Student: Let's work through a nanobody designed against a universal stress protein from Nitrospirota, a sequence that may be one domain of the full protein. Target: MKINTILVPTDFSELSNEAVDYAFSMAKRIGAKMVFMHTLEWPDHPDEMTPMADEGYAFMKDRGNAMLHDLVEQAEKEGLEASALLADGVPFVEIIQGARKHNADLIIMGTHGRTGFSHVMMGSQAEKVVRQAPCPVLTIKSPQHVFTPA
Starting design: QVQLQESGGGLVQAGGSLRLSCAASERNFKYLTLGWFRQGPGKEREFAAAIRPSGDKTYYADSVKGRFTISRDNDKNTVYLQMNSLKPDDTAVYYCAASEEINNPDVDEEEEYDYWGQGTQVTVSS

In silico complex, binder last:
Amino acid sequence: MKINTILVPTDFSELSNEAVDYAFSMAKRIGAKMVFMHTLEWPDHPDEMTPMADEGYAFMKDRGNAMLHDLVEQAEKEGLEASALLADGVPFVEIIQGARKHNADLIIMGTHGRTGFSHVMMGSQAEKVVRQAPCPVLTIKSPQHVFTPA
Amino acid sequence: QVQLQESGGGLVQAGGSLRLSCAASERNFKYLTLGWFRQGPGKEREFAAAIRPSGDKTYYADSVKGRFTISRDNDKNTVYLQMNSLKPDDTAVYYCAASEEINNPDVDEEEEYDYWGQGTQVTVSS
Repeated sequence: MKINTILVPTDFSELSNEAVDYAFSMAKRIGAKMVFMHTLEWPDHPDEMTPMADEGYAFMKDRGNAMLHDLVEQAEKEGLEASALLADGVPFVEIIQGARKHNADLIIMGTHGRTGFSHVMMGSQAEKVVRQAPCPVLTIKSPQHVFTPA
Repeated sequence: QVQLQESGGGLVQAGGSLRLSCAASERNFKYLTLGWFRQGPGKEREFAAAIRPSGDKTYYADSVKGRFTISRDNDKNTVYLQMNSLKPDDTAVYYCAASEEINNPDVDEEEEYDYWGQGTQVTVSS
């Protein structure tokens, strides 16, 4: 199996950053290119349609683009080929669509995002990606996952 | 949604110069890759020039290299195409295009651009 393109979804959380680090290491070893991806989720509240909601979304888009640009620059400084995409929508849907668009051979992602619950083995978005992805998925898990019952 | 509007087309004599502008309705303009494509009479639309977000990475089709210069002004959300030493073969509708993918390696492929302007006519008379 030849891996030429790795899709690397990120929400810039600590666990997601561990997945990014792993992807850097793998891409460097095997000569694969990386496609970084972040998905802006639609706000689920009544103010979404207001001018202030539009300004807030624009700021999140700018921040997301800036952080993705920094990852691409980091990859280039390390001699790696990379691109990045900011998408709007539901993360697992956009990740699967991104993998198809880029003919990804592998997805490397964290098991949880910024809203994931620590007491479950895999967050809902990651579980859906694993079930529906058009290619293998490598999930990165925290070495130690502390569950604290109430 | 990015909206693109070209301007600056017109009639010019061979050997002359023309500057095209494309204004974008996008707050995140500085992260876009911008391109110019053209479609001559009875021809397929073809790549002319592209510029990445950094502004110092520019790309040109062989047919326009040395004569056309692409530039951008991020404060005005505008990309420009300066066309010098124009030839009758440069007669075409010129389209502005934008891609949201950062560092896309295939800047000369139409399929890599997400948004398109309506085009502006450039006619070069002999």
Where does the binder sit, and how much of this is known?

Tutor: Both the structures and the outcomes come from a model that predicts structures and scores interfaces; no experiment has confirmed any of it. Numbering runs straight along each chain, not by an antibody scheme.

The target's site combines a helix carrying Ala58, Lys61, Asn65, Leu68, His69 and Val72, a strand edge at Ala82 to Ala84, and Glu76, Lys101 and His102 nearby. The binder's CDR1 lies along the helix, with Arg27 on Ala58, Asn28 on Lys61, and Tyr31 on Asn65 and Ala66. Glu26 and Glu100 form salt bridges with the target's Lys61. In CDR3, Glu101 hydrogen-bonds Ser83 and His102, Ile102 fills a mostly greasy patch, and Asn103 reaches Val72, Glu76 and Ala82.

Student: Trial 1 is N103G, in CDR3. What happens when that side chain is removed?

Tutor: N103G comes out about level in the prediction, so the current lead stays the starting design. Asn103 rests on the target's Val72, and its side chain hydrogen-bonds Glu76 and the backbone of Ala82. Gly103 only grazes Val72, Ala82 and Ser83, and the binder's Glu101 loses its packing on His102. The likely inference is that Asn103's polar contacts add little net benefit here, since losing them costs almost nothing.

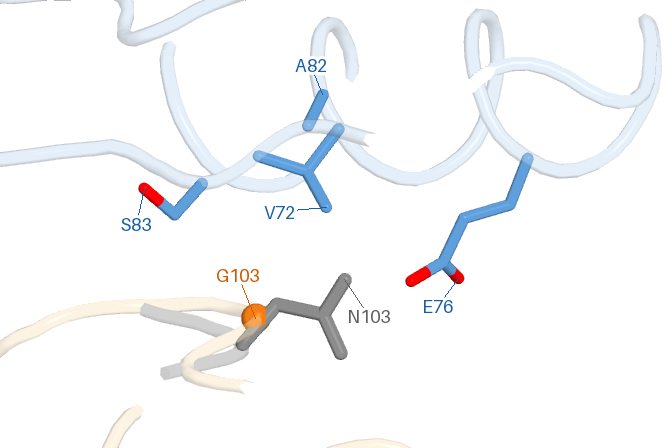
Close-up of N103G beside the target's Val72, Glu76, Ala82 and Ser83, with the old side chain in gray, the new one in orange and the target's residues in blue. Only one of the repeated predictions is pictured each time, with dashes for its possible hydrogen bonds; the text goes by what most predictions agree on, which may be fewer bonds.

Student: Trial 2 is E101Y, right next door. Could an aromatic ring serve as well as the acid?

Tutor: With E101Y, predicted affinity falls sharply, and the lead is unchanged. Glu101 hydrogen-bonds and packs against the target's Ser83 and His102, with Lys101 close by. For Tyr101 the model finds no placement it trusts, so its new contacts can't be read. A plausible reason is that a bulky, neutral ring replaces a slimmer, negatively charged side chain beside basic residues.

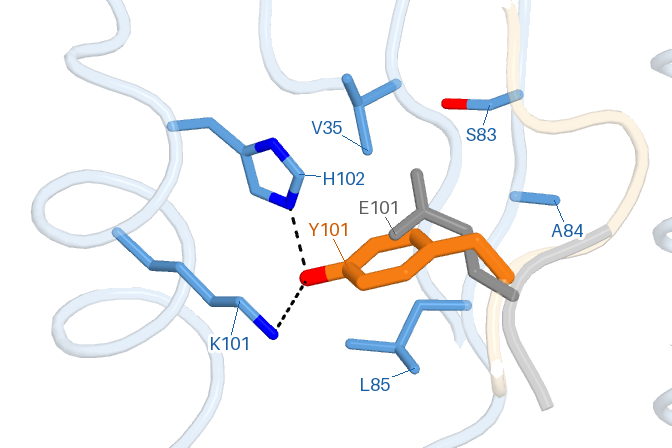
Close-up of E101Y with the target's Val35, Ser83, Ala84, Leu85, Lys101 and His102.

Student: Trial 3 combines N28I and Y31F in CDR1 with E101D in CDR3. Two of those look mild. How does the set fare?

Tutor: N28I, Y31F and E101D together come out far behind in the prediction, so none is kept. Before the change, Asn28 lies on the target's Lys61, Tyr31 covers Asn65 and Ala66, and Glu101 holds Ser83 and His102. The triple variant has no reliable pose. Asp keeps the charge of Glu but is shorter, so it may not reach as well; still, nothing here separates the three substitutions.

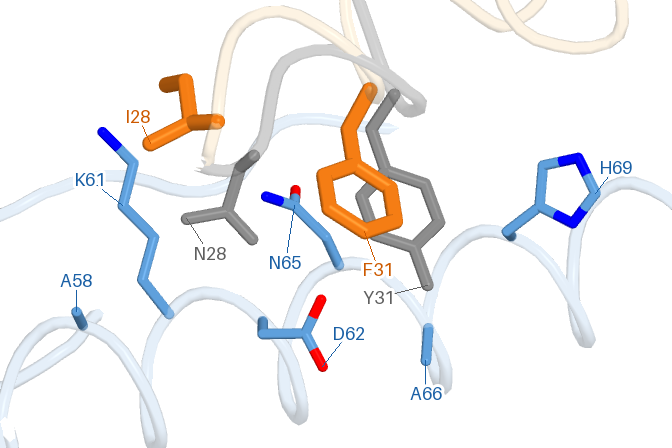
Close-up of Y31F and N28I, laid onto the earlier design's pose, near the target's Ala58, Lys61, Asp62, Asn65, Ala66 and His69.

Student: Trial 4 is I102H, in the middle of CDR3. Does a ring that can hydrogen-bond do well there?

Tutor: I102H comes out behind in the prediction, and the starting design remains the lead. Ile102 packs on the target's Leu68, His69, Val72 and Ala84, while its backbone hydrogen-bonds Ala84's backbone. His102 keeps that backbone bond and gains a hydrogen bond to Asn65, but it gives up Leu68 and Val72. The salt bridge from the binder's Glu100 to Lys61 goes too. Probably a polar ring suits this greasy patch less well than a purely nonpolar side chain.

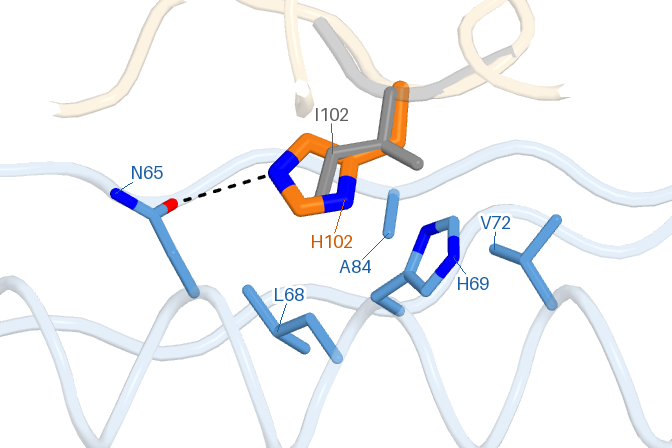
Close-up of I102H with the target's Asn65, Leu68, His69, Val72 and Ala84.

Student: Trial 5 moves to CDR2 with P53T. Pro53 has no steady contact with the target, so does it matter?

Tutor: It does: P53T comes out ahead in the prediction and becomes the current lead. Thr53 itself only brushes the target's His69. The larger changes are elsewhere: the binder's Lys57 now pairs with the target's Glu76, and the binder's Glu101 with the target's Lys101, while the Glu26 salt bridge to Lys61 is lost. Those new pairings of opposite charge may account for the gain, since Thr53's own touch is so slight.

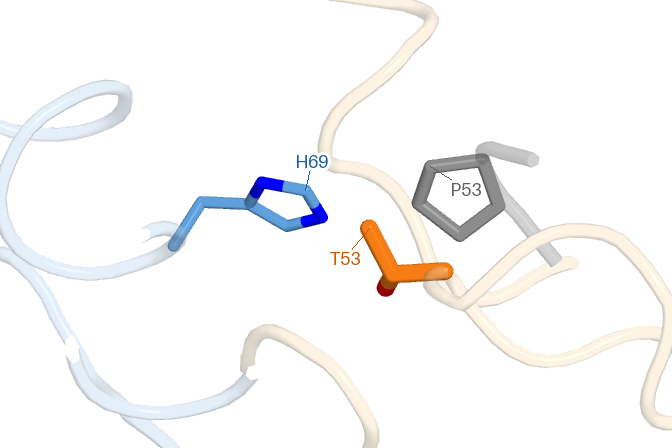
Close-up of P53T beside the target's His69.

Student: Trial 6 stays at that position with T53F. If a light touch on His69 is available, would a large ring make more of it?

Tutor: T53F makes more contact, yet predicted affinity falls a long way, so Thr53 stays. Phe53 packs on both His69 and Val72 of the target, but the salt bridge between the binder's Glu101 and the target's Lys101 disappears. The ring's bulk may disturb the rest of the fit, though the contacts alone don't fully explain so large a drop.

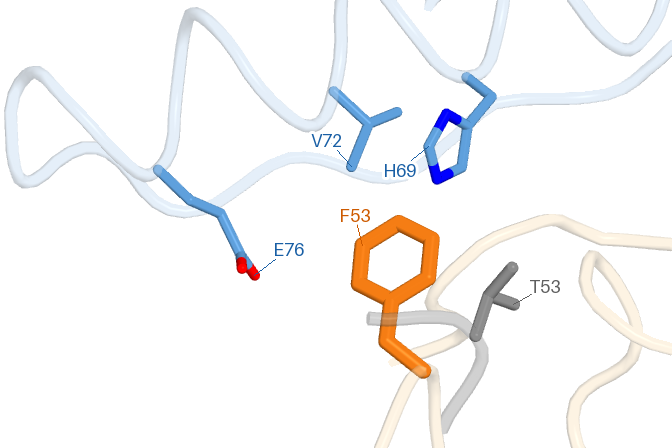
Close-up of T53F with the target's His69, Val72 and Glu76.

Student: Trial 7 brings N28L, N103K and P105S. What do those residues do in the current lead?

Tutor: N28L, N103K and P105S as a group come out far behind in the prediction, and the lead holds. In that lead, Asn28 lies against the target's Asp62 and hydrogen-bonds Asn65; Asn103 keeps its contacts with Val72, Glu76 and Ala82; Pro105 skims Lys33, Glu81 and Ser83. The variant's pose is too uncertain to read. Leu28 can't replace Asn28's side-chain hydrogen bond, which may contribute, but the blame can't be divided among the three.

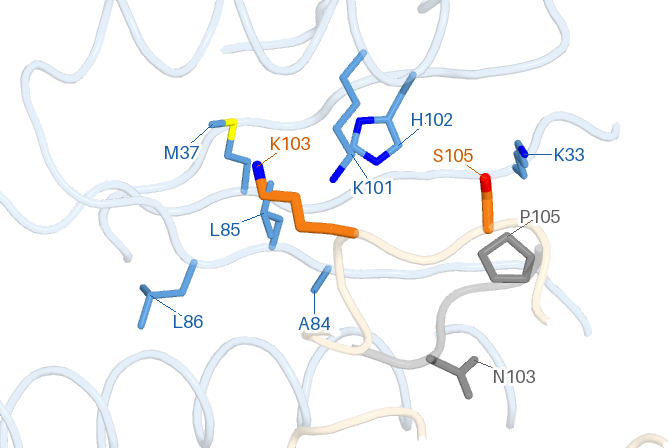
Close-up of N103K and P105S, laid onto the earlier design's pose, near the target's Lys33, Met37, Ala84, Leu85, Leu86, Lys101 and His102.

Student: Trial 8 is E101P, I102L and P105V, all in CDR3. Ile to Leu seems a small step. What about the whole set?

Tutor: E101P, I102L and P105V together send predicted affinity down steeply, and nothing is carried forward. Glu101 had been hydrogen-bonding Ser83 and His102 and pairing with the target's Lys101, while Ile102 sat on Asn65, Leu68, His69 and Ala84. The model no longer places the binder with confidence. Pro101 has neither the charge nor the hydrogen-bonding side chain of Glu, a likely handicap, but the shares of Leu102 and Val105 remain unknown.

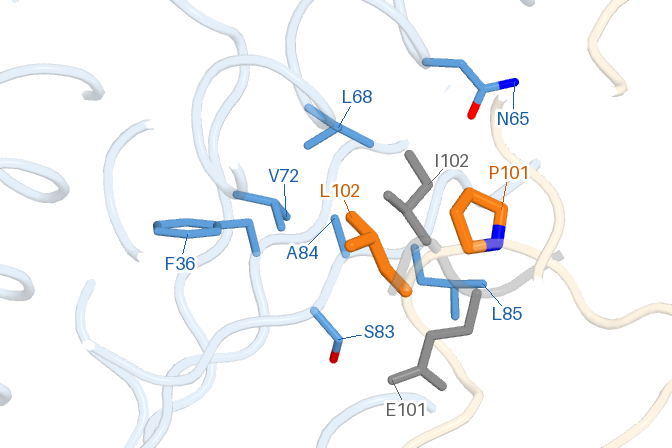
Close-up of I102L and E101P, laid onto the earlier design's pose, near the target's Phe36, Asn65, Leu68, Val72, Ser83, Ala84 and Leu85.

Student: Trial 9 tests P105M alone. Pro105 only skims the target, so what does a longer side chain do?

Tutor: P105M comes out ahead in the prediction and joins P53T in the current lead. Where Pro105 merely skimmed Lys33, Glu81 and Ser83, Met105 packs firmly on all three and on Ala82. The inference is simple: a long, flexible, nonpolar side chain covers more of this surface than compact proline.

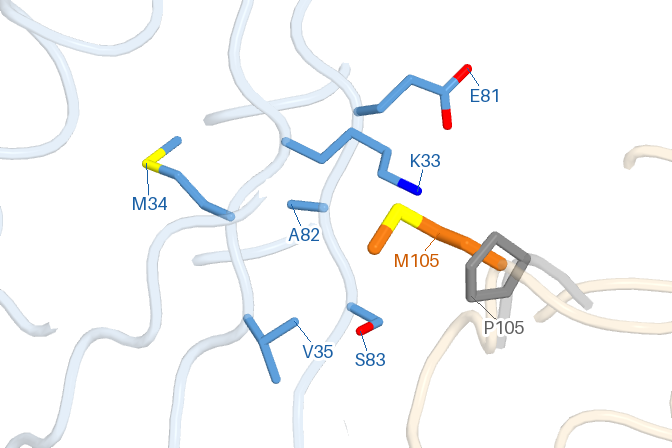
Close-up of P105M with the target's Lys33, Met34, Val35, Glu81, Ala82 and Ser83.

Student: Trial 10 puts proline back with M105P, and adds T53S and E100I. Where does that leave the design?

Tutor: T53S, E100I and M105P together come out behind in the prediction, so the lead keeps Thr53, Glu100 and Met105. Pro105 returns to a glancing touch on Lys33, Glu81 and Ser83. Ser53 still just grazes His69, Ile100 now packs on the target's Leu85, and the salt bridge from the binder's Arg52 to Glu76 is lost. Undoing P105M probably hurts, given what that substitution did alone; the other two effects can't be separated.

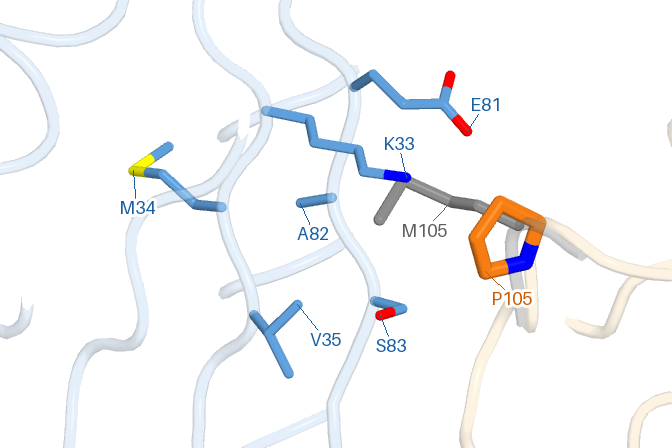
Close-up of M105P with the target's Lys33, Met34, Val35, Glu81, Ala82 and Ser83.

Student: Trial 11 is Y31S, R52I and M105N, one substitution in each CDR. How does it compare?

Tutor: Y31S, R52I and M105N come out far behind in the prediction, and all three are dropped. In the lead, Tyr31 packs on Asn65, Ala66 and His69, Arg52 pairs with the target's Glu76 and Glu81, and Met105 covers Lys33 and Glu81 to Ser83. No dependable pose replaces them. Ser and Asn are smaller than the Tyr and Met they replace and would be expected to cover less surface, though the trial can't rank the three losses.

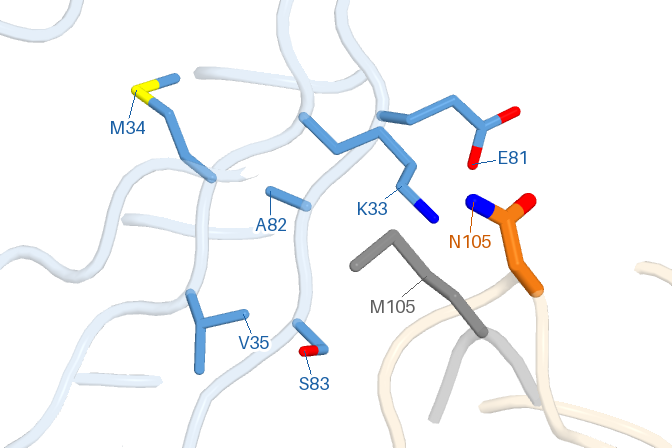
Close-up of M105N, laid onto the earlier design's pose, near the target's Lys33, Met34, Val35, Glu81, Ala82 and Ser83.

Student: Trial 12 is G55A, N104L and E112W. Replacing an acid near the target's Lys101 sounds risky. Is it?

Tutor: Not by this prediction: G55A, N104L and E112W together come out ahead, and all three enter the current lead. Glu112 hardly met Lys101, whereas Trp112 packs on both Lys101 and His102. Thr53 now packs on His69. Ala55 has no steady contact, and Leu104 only brushes Ser83, as Asn104 did. Arg52's salt bridge to Glu76 and Met105's packing on Ala82 are lost. Trp112's broad aromatic surface is the likeliest source of the gain, but no variant isolates it.

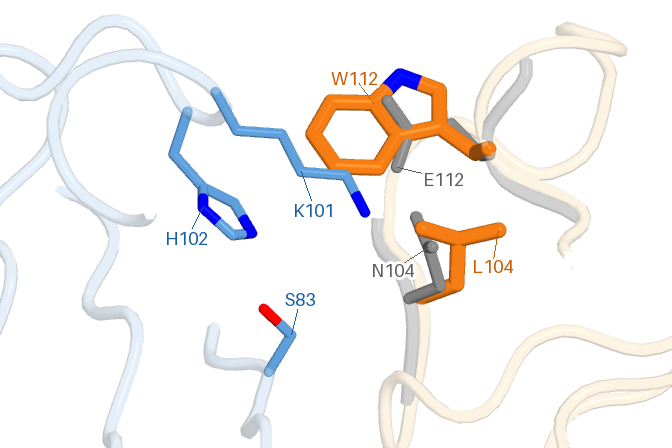
Close-up of E112W and N104L with the target's Ser83, Lys101 and His102.

Student: Trial 13 is L104F. Leu104 barely reaches Ser83, so is there room for something bigger?

Tutor: L104F comes out behind in the prediction, and Leu104 stays. Phe104 touches Ser83 no better than Leu104 did. Asn28 gains packing on the target's Asp62, but Thr53 loses His69 and Met105 loses Ser83. Perhaps the added bulk shifts its neighbors without earning any contact of its own.

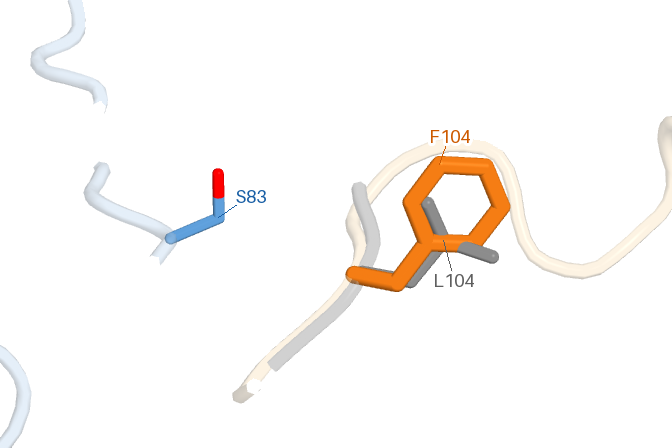
Close-up of L104F beside the target's Ser83.

Student: Trial 14 is N28R, E101K and I102V. Two of them add positive charge. What follows?

Tutor: For N28R, E101K and I102V combined, predicted affinity falls heavily, and the lead stands. Asn28 had hydrogen-bonded Asn65, Glu101 had held Ser83 and His102, and Ile102 had packed on Asn65, Leu68, His69 and Ala84. The variant's placement can't be trusted. Lys101 on the binder would put positive charge near the target's own Lys101, a probable source of repulsion, but the trial doesn't isolate it.

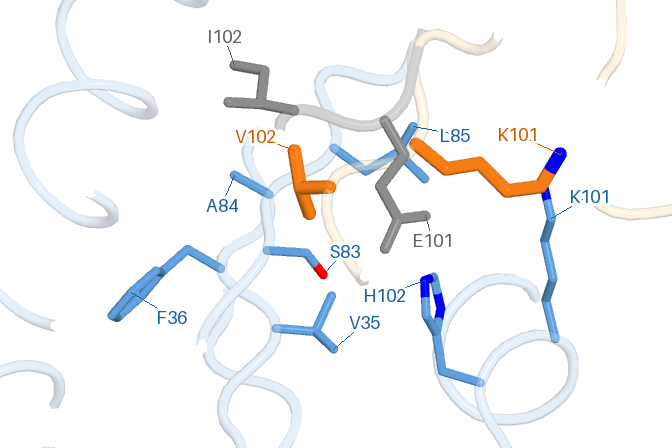
Close-up of I102V and E101K, laid onto the earlier design's pose, near the target's Val35, Phe36, Ser83, Ala84, Leu85, Lys101 and His102.

Student: Trial 15 goes the other way on charge with Y31D and K57D, again with I102V. Does that fare differently?

Tutor: No, Y31D, K57D and I102V also come out far behind in the prediction, and none is kept. Tyr31 had packed on Asn65, Ala66 and His69, and Lys57 had lightly touched Glu76. Again there is no confident arrangement to inspect. Asp57 would bring negative charge toward the target's Glu76, which likely disfavors it, but Y31D and I102V are tangled up in the same result.

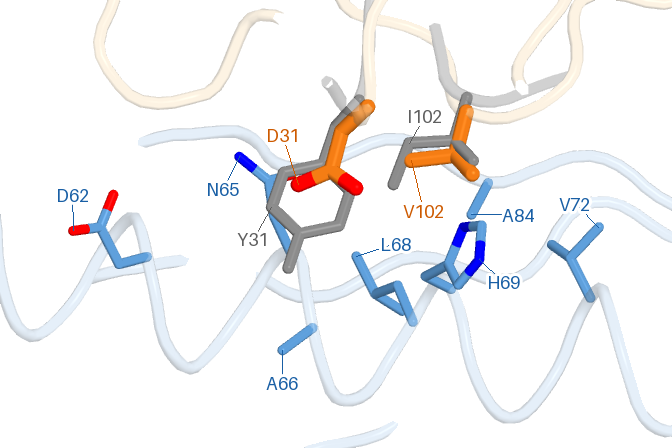
Close-up of I102V and Y31D with the target's Asp62, Asn65, Ala66, Leu68, His69, Val72 and Ala84.

Student: Trial 16 is I102F, L104M and W112L, all swaps between nonpolar side chains. Do they hold up?

Tutor: I102F, L104M and W112L together come out far behind in the prediction, so the lead is unchanged. Phe102 keeps the backbone bond to Ala84 and gains Val72, but loses Asn65 and Leu68. Leu112 packs on Lys101 but not His102, and Thr53 loses His69. Met105 regains Ala82, and the binder's Asp114 pairs with the target's Lys101, without rescuing the result. Leu112 offers less surface than Trp, which may be part of it.

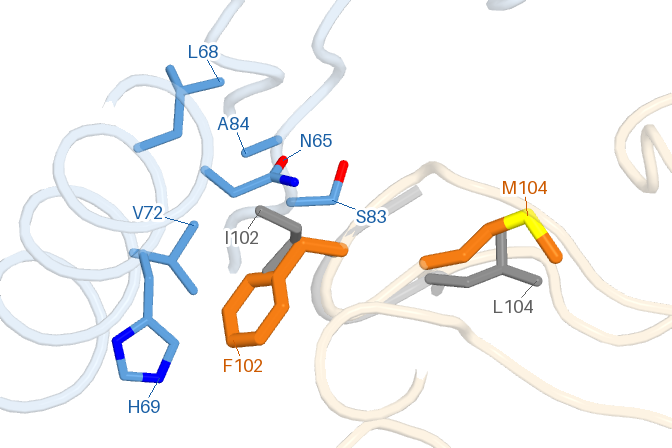
Close-up of I102F and L104M with the target's Asn65, Leu68, His69, Val72, Ser83 and Ala84.

Student: So which design finishes as the overall best?

Tutor: The one from trial 12, carrying P53T, G55A, N104L, P105M and E112W. It comes out far ahead of the starting design in the prediction. Final design: QVQLQESGGGLVQAGGSLRLSCAASERNFKYLTLGWFRQGPGKEREFAAAIRTSADKTYYADSVKGRFTISRDNDKNTVYLQMNSLKPDDTAVYYCAASEEINLMDVDEEEWYDYWGQGTQVTVSS

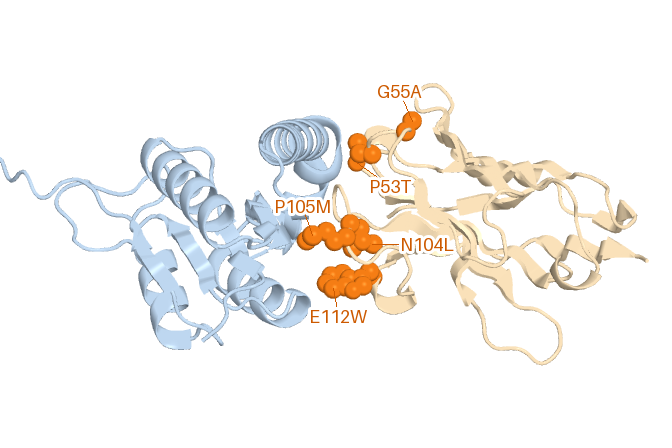
The whole final complex, with the target in pale blue, the binder in pale orange and the side chains that differ from the start as orange spheres.

Student: What, then, does this target want from a binder?

Tutor: The predictions favor a nonpolar side chain at 102, set against Leu68, His69 and Ala84. Ile is the best tried: His is worse alone, while Leu, Val and Phe failed only in company. At 101 they favor Glu, facing Ser83, His102 and Lys101. Tyr fails there alone, and Asp, Pro and Lys appear only in failing groups.

At 105, long, nonpolar Met is favored over Pro along Lys33, Glu81 and Ser83. At 112, Trp over Lys101 and His102 looks favorable, though it was never tested alone. Position 53 favors small, polar Thr near His69 over Pro or bulky Phe. In CDR1, Tyr31 and Asn28 are worth keeping along the helix, with some doubt, because their replacements always came in groups. Asn103 looks negotiable, since Gly there came out level.

What to avoid, on these predictions, is bulk at 53 or 104, a polar ring at 102, and the loss of Glu101. Placing like charges beside the target's Lys101 or Glu76 also looks unwise, though that rests on grouped substitutions. And more contact at one position doesn't guarantee a better design: T53F gained packing and still fell far behind.